Tuning a helical minibinder against an SRPBCC domain protein

A phenylalanine on one of the target's strands sits in a hydrophobic pocket, flanked by acidic loops and a helix. The target is an SRPBCC domain-containing protein from Timonella senegalensis, and the starting design is an 88-residue, three-helix minibinder. Every structure and every effect on binding described here is computed, not measured.

Target: MSRTDTATRIVPAEAPQAFAALTSKDALETWLPPTGMTGKIEDFDASVGGGYRMTLTLDDESLATGKTNATQDVVNVKYLEIVENEKIVQGGSFETEDPSFADGMTMTWTLEPTRRGTQVTVRADNVPDAIDQEDHITGLNSSLDNLARYLGE

Starting binder: MIDFLDLGLSEDRKKLFIKIFRKNFRKYIDEAQKPPVRPSKEESRKLIQEFIDEFKEEAKEHGFDDDNILTNEMILKLIRMFLLSFFL

In silico complex, binder last:
């Protein structure tokens, strides 16, 4: 069975500004990493068929013993569909040897103007069973909060 | 989260351990989302350290203080697994 996880939030910006935050290297490095991680993007191309590779590094290295890669994870993102200021579809996958995360998932961002800003909805399709749904929805909401704070909330 | 190391724990004890971790991890997320701006790298490092300390304290209250389970390696793995669940 295919699992879908969804979160939505109104962000304090117009749709073009919210859209730009999903297609800008510097914006994505700033807001997209979970709080507690720092992201660096390589190979950035925000067009259909393009994408990026993000290295996520845990901000607290005090637990690391030995190799620095113990605090790093790598994610690959591909832009599958772009409708300017309205919709972005992405494929995302982790560079990992853990079979629980071997398959990627599809992320759909929709932007809907409202009186107070833009309603941003993120829908994740084909979410692996290994990812707890309550944890994942908490994470999607955290990502939307980071986007809202980035945009000026 | 299904990729647990063999910790020598019963299934019930494994579930309790992860429940304690998840509870404290969600508290960390709540604290990290409170400020009107994203915490700085230094601020988030402090929040993570507080979360780790609180998790260890609660885990010890439930008898997890006498083995290989509260190692830096295990805690780091759990933090990364939970944070990755948040990314996509």
């Amino acid at each position: 069975m295919s699992r879908t996880d969804t979160a939505t939030r109104i962000v304090p910006a117009e749709a073009p500004q919210a859209f730009a935050a999903l297609t800008s290297k510097d914006a994505l490095e700033t807001w997209l990493p979970p709080t507690g991680m720092t992201g660096k993007i390589e190979d950035f191309d925000a067009s259909v068929g393009g994408g990026y590779r993000m290295t996520l590094t845990l901000d607290d290295e005090s637990l690391a013993t030995g190799k620095t890669n113990a605090t790093q994870d790598v994610v690959n993102v591909k832009y599958l569909e772009i409708v300017e200021n309205e919709k972005i579809v992405q494929g995302g996958s982790f560079e990992t040897e853990d079979p629980s995360f071997a398959d990627g998932m599809t992320m759909t961002w929709t932007l809907e103007p409202t009186r107070r800003g833009t309603q941003v909805t993120v829908r994740a399709d084909n979410v692996p069973d290994a990812i707890d749904q309550e944890d994942h929805i908490t994470g999607l909401n955290s990502s939307l909060d980071n986007l809202a704070r980035y945009l000026g909330e | 989260m299904i990729d647990f190391l063999d910790l020598g724990l019963s299934e019930d004890r494994k579930k309790l351990f992860i429940k304690i971790f998840r509870k404290n991890f969600r508290k960390y997320i709540d604290e990290a989302q409170k400020p009107p701006v994203r915490p700085s790298k230094e601020e988030s490092r402090k929040l993570i350290q507080e979360f780790i300390d609180e998790f260890k304290e609660e885990a010890k209250e439930h008898g997890f203080d006498d083995d290989n389970i509260l190692t830096n390696e295990m805690i780091l793995k759990l933090i990364r697994m939970f944070l990755l669940s948040f990314f996509l």

That phenylalanine is target F94, and the binder reaches it with the end of helix 3 and its C-terminal residue. Mutations are always in the binder, and the residues they contact are the target's. Each variant is built on the incumbent, the best design so far, and compared with it.

1. V37R with F86A ranks about level with the starting design, which remains the incumbent. Binder position 37, in the loop after helix 1, hydrogen-bonds to target R149 through its backbone, and arginine does the same. On helix 3, alanine gives up the ring's contacts with target T138 and S142 and keeps G139, suggesting that the ring contributes little.

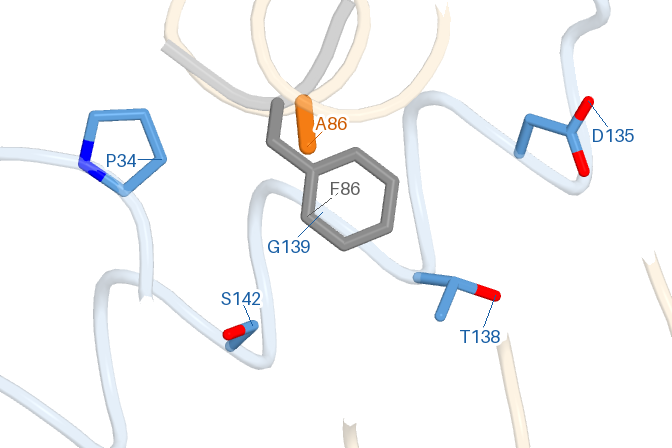
F86A near target T138, G139 and S142, with the old side chain gray, the new one orange and target residues blue. Throughout, dashed lines are the polar contacts of just the one model drawn; the discussion ignores those that don't recur across predictions.

2. I2S with R38W ranks worse and is dropped. Binder position 2, near the N-terminus, has no lasting contact either way. The binder's loop residue R38, however, donates hydrogen bonds to the target backbone at W31, P33, P34 and M37. Tryptophan instead lies against T30, W31, N146, R149 and Y150, probably a poor exchange for that polar network.

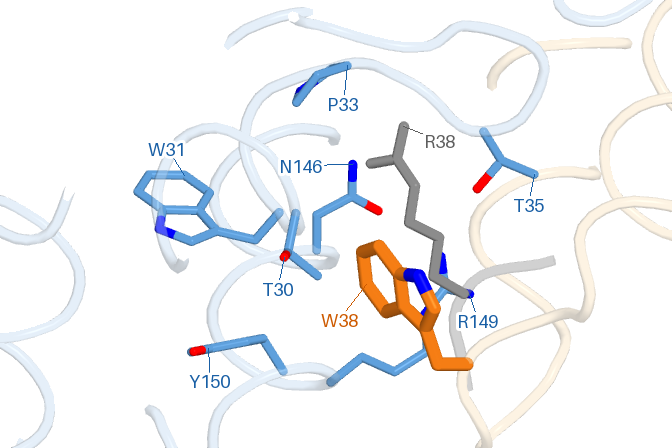
R38W with target T30, W31, N146, R149 and Y150.

3. R38H with F87W underperforms in silico. The shorter histidine only grazes target T30 and W31, forfeiting the arginine's bonds. At the end of helix 3, tryptophan keeps the phenylalanine's pocket contacts, adds F94 and hydrogen-bonds to the L32 backbone. Position 38 is the likelier culprit, though the mutations are not separated.

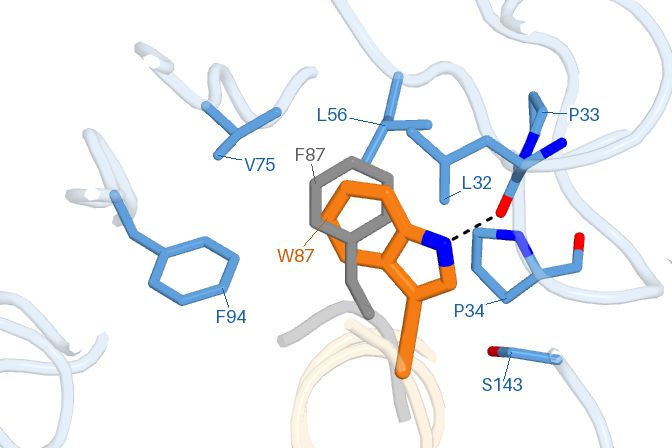
F87W among target L32, P34, L56, V75 and F94.

4. A32N with I48H is expected to hurt. Asparagine on helix 1 preserves the contact with target T35 and the backbone bond to R149. On helix 2, histidine trades G36 for L58 and hydrogen-bonds to D60, while binder S44 loses its bond to D59. These exchanges do not clearly explain the decline.

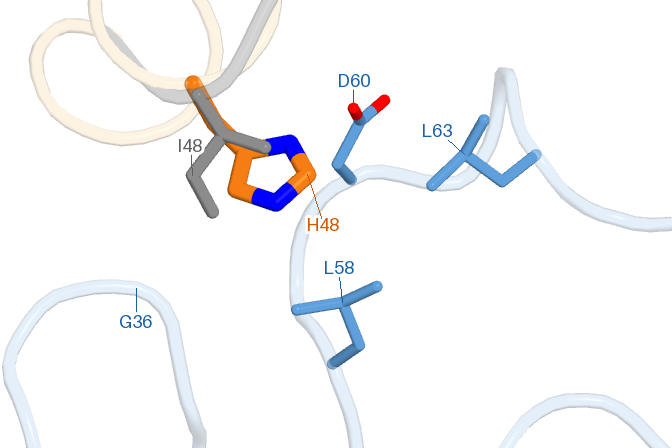
I48H beside target G36, L58 and D60.

5. L83R with S85D, both on helix 3, ranks below the incumbent. Arginine stays against target M37 and gains a salt bridge to D73. Aspartate comes closer to I131 than serine did and gains a backbone bond with H136, but it also puts a negative charge beside D135. Repulsion and the burial of charges plausibly outweigh the new bonds.

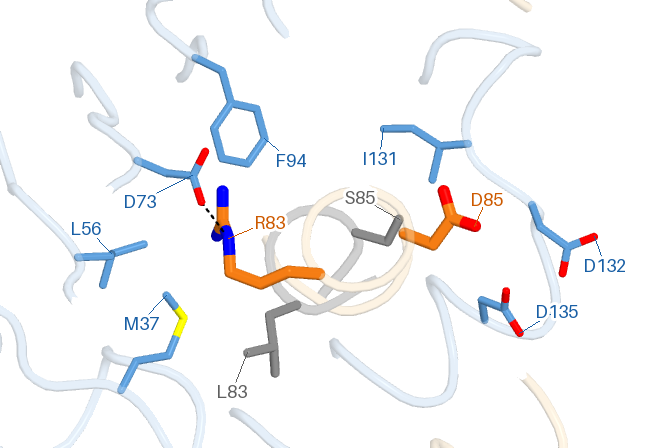
L83R and S85D with target M37, D73, I131 and D135.

6. R26K with Y28T makes no appreciable difference to the ranking and is not kept. Both helix 1 positions disengage: the arginine's salt bridges to target E134 and D135 disappear, as do the tyrosine's hydrogen bonds to the T35 and G36 backbone. They seem dispensable, although a new bridge from binder R22 to D132 may compensate.

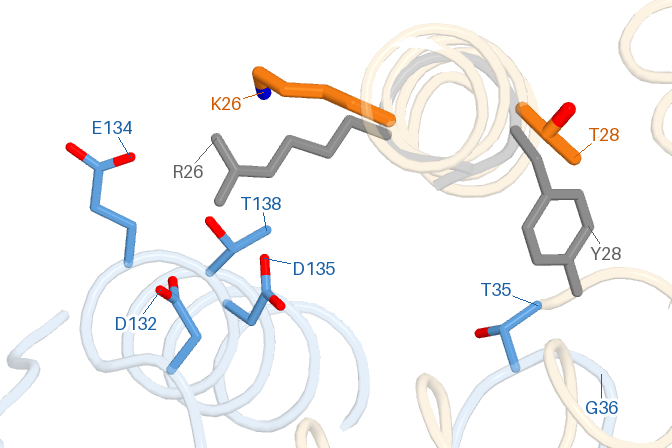
R26K and Y28T with target T35, G36, E134 and D135.

7. P35M with R45K ranks worse. Methionine in the binder loop retains the backbone bond to target R149, and lysine on helix 2 still meets D59 and D60, so the direct contacts offer no explanation. Removing proline may loosen the loop, where binder R38 loses its bond to W31.

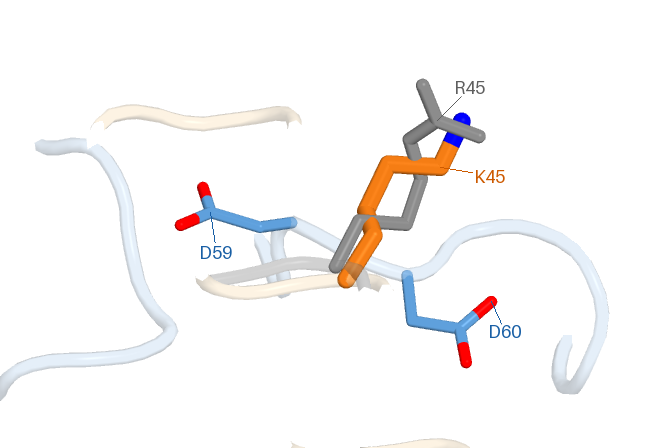
R45K beside target D59 and D60.

8. R38K with R45K also underperforms in silico. Position 45 again keeps its neighbours. Lysine at 38 bonds to the target backbone at T30 and P33, but not at W31, P34 or M37. Its amine probably cannot span the carbonyls that a broad guanidinium reaches, although R45K may share the blame.

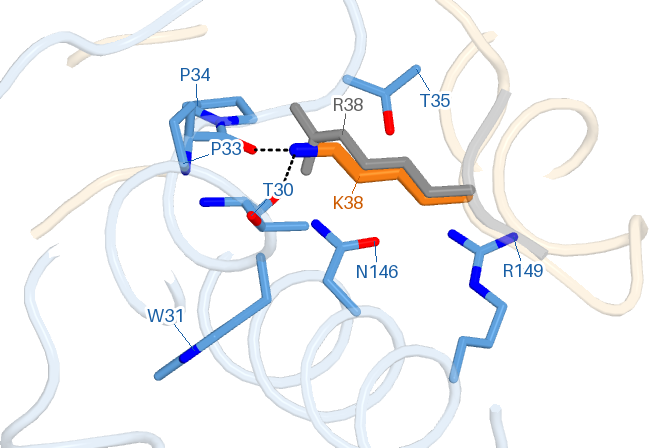
R38K with target T30, W31, P33 and P34.

9. R26K with F86L ties, roughly, with the incumbent and is set aside. This time lysine keeps the salt bridge to target E134, though not to D135. Leucine holds T138 and G139, swaps S142 for P34 and gains a backbone bond to S143. Position 86 again appears not to need an aromatic ring.

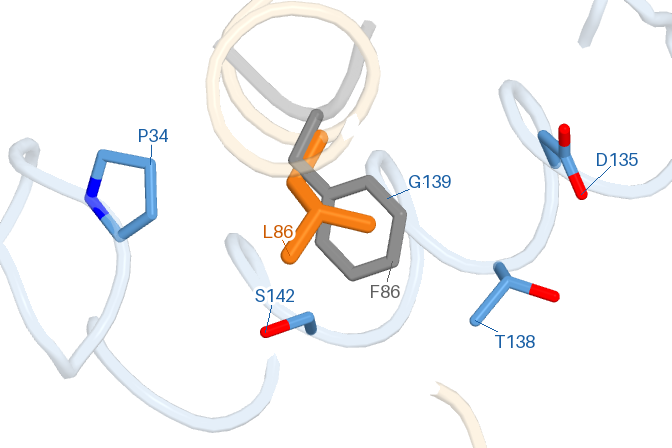
F86L near target P34, T138, G139 and S142.

10. R38Y with F87H ranks far worse. Tyrosine leans on target W31, N146 and R149 and bonds to the N146 backbone, abandoning the arginine's network. Histidine bonds to the L32 backbone and reaches F94, but loses P33 and M54 and brings a polar ring into greasy surroundings. That may compound the loss at position 38.

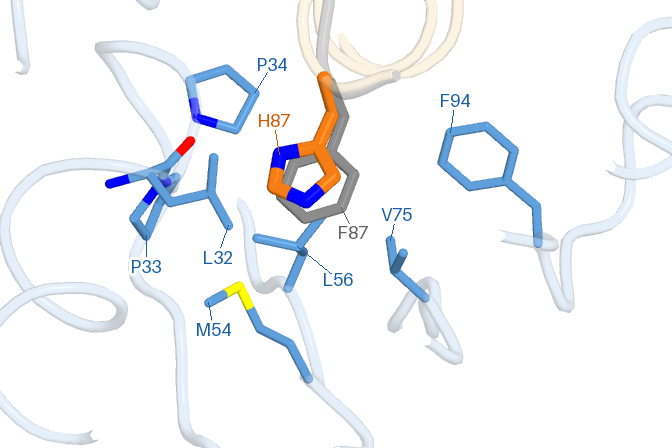
F87H among target L32, P33, M54, L56 and F94.

11. S85I with L88M outperforms the starting design in silico and becomes the incumbent. Where serine only brushed target I131 and H136, isoleucine nestles against both, plus F101 and D135. The C-terminal methionine shifts from V75, G92 and S93 toward F101, I131 and H136, keeping F94, M105 and the backbone bond to H136. Fuller nonpolar packing probably explains the gain, which belongs to the pair.

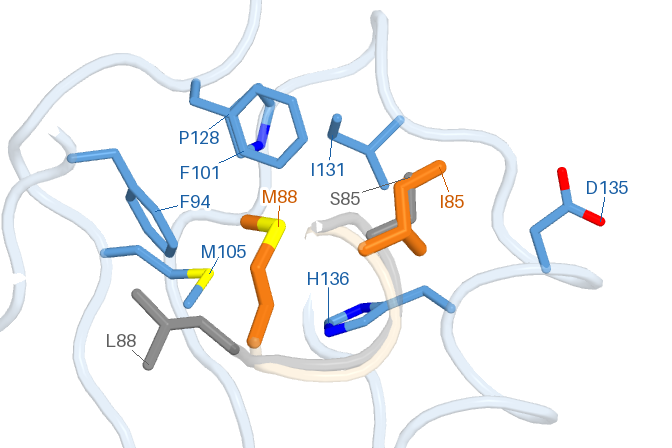
S85I and L88M with target F94, F101, M105, I131 and H136.

12. P36A with Q49E leaves the ranking essentially unchanged and is not adopted. Binder loop position 36 hardly reaches target R149 as either residue. On helix 2, glutamine had no persistent partner, whereas glutamate meets D60. The like charges seem tolerated, perhaps because solvent screens them.

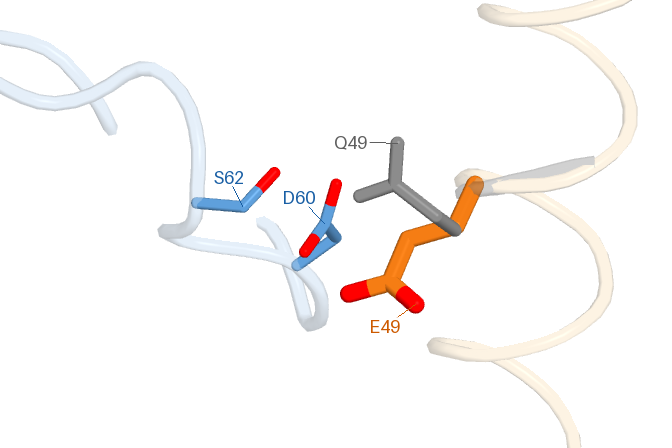
Q49E near target D60 and S62.

13. R22T with L84I is expected to hurt. Threonine on helix 1 loses the arginine's salt bridge to target D135 and finds no replacement. On helix 3, isoleucine keeps D73 and F101 and adds M37 and F94. The lost bridge is the simpler explanation, but a β-branched side chain may also sit less comfortably in the helix.

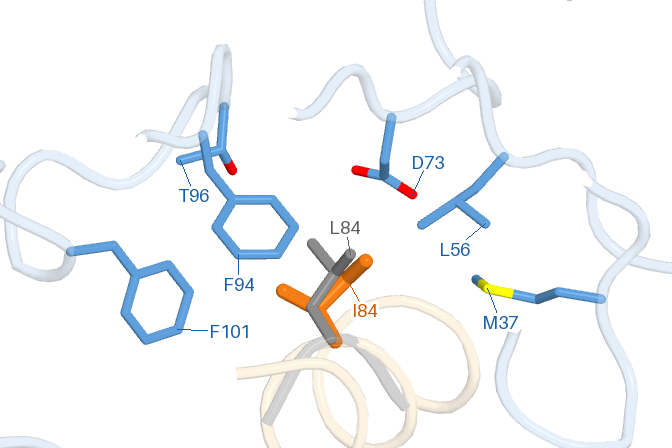
L84I with target M37, D73, F94 and F101.

14. L76Q with I85L, both on helix 3, ranks about the same, so the incumbent stays. Glutamine lets go of target L58 but remains against L63 and hydrogen-bonds to its backbone. Leucine at 85 loses H136 while keeping F101, I131 and D135, suggesting that either aliphatic shape will serve.

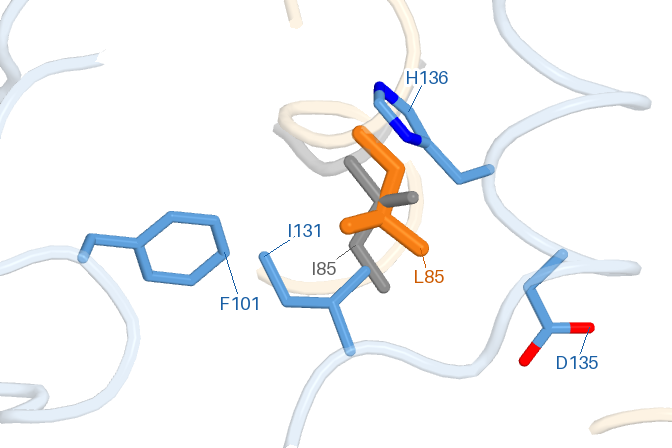
I85L with target F101, I131, D135 and H136.

15. V37R with F86A, now on the updated incumbent, is again neutral in silico and is not kept. Valine only skimmed target R149 and E153, while arginine makes the backbone bond to R149. Alanine sheds P34, T138 and S142 but retains G139 and a backbone bond to S143, so bulk at 86 still looks optional.

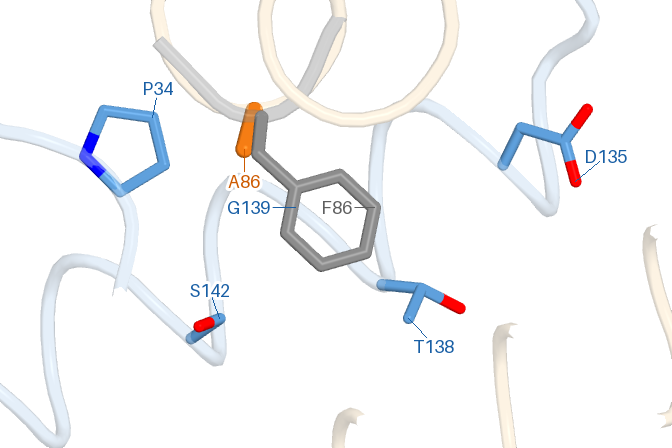
F86A near target P34, T138, G139 and S142.

16. L76A with F87L ranks better and becomes the incumbent. Both helix 3 side chains shrink. Alanine keeps target L63 and releases L58, while leucine keeps L32, P34, L56 and F94 and releases M54 and V75. Elsewhere, binder Q33 gains a hydrogen bond to D145. Smaller residues may let the helix seat more easily, but the contacts do not establish this, and neither mutation is tested alone.

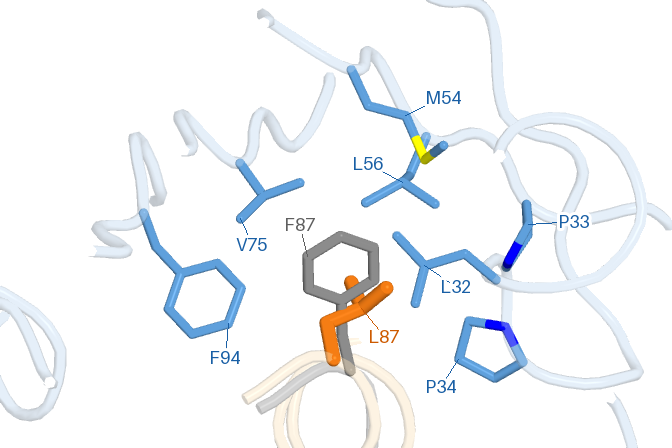
F87L among target L32, P34, L56 and F94.

The best design overall carries L76A, S85I, F87L and L88M. It ranks better than the start, and its predicted interface is confident.

Final binder: MIDFLDLGLSEDRKKLFIKIFRKNFRKYIDEAQKPPVRPSKEESRKLIQEFIDEFKEEAKEHGFDDDNILTNEMIAKLIRMFLLIFLM

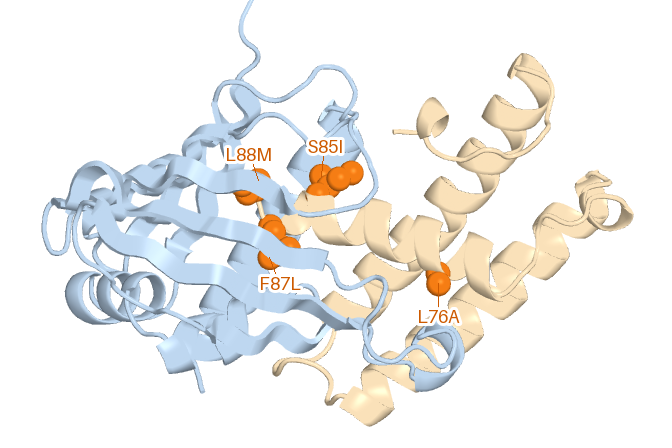
The final complex, with the target pale blue, the binder pale orange and side chains that differ from the start as orange spheres.

The predictions favor a nonpolar C-terminal end that fits the pocket around target F94. In the best design, binder L87 meets L32, P34 and L56, M88 meets F94, M105 and M107, and I85 covers F101 and I131. Aliphatic side chains suit these positions, and more bulk is not necessarily better. Variants with charges at 83 and 85, or with histidine or tryptophan at 87, rank lower.

Outside the pocket, the predictions favor arginine at binder position 38, bonded to the target backbone between T30 and M37. Every variant replacing it ranks worse, even with lysine. Keeping binder R22 opposite target D135 also looks prudent, whereas positions 26, 28, 36, 37, 49, 76 and 86 appear tolerant. Since all mutations come in pairs, these preferences for individual positions remain inferences.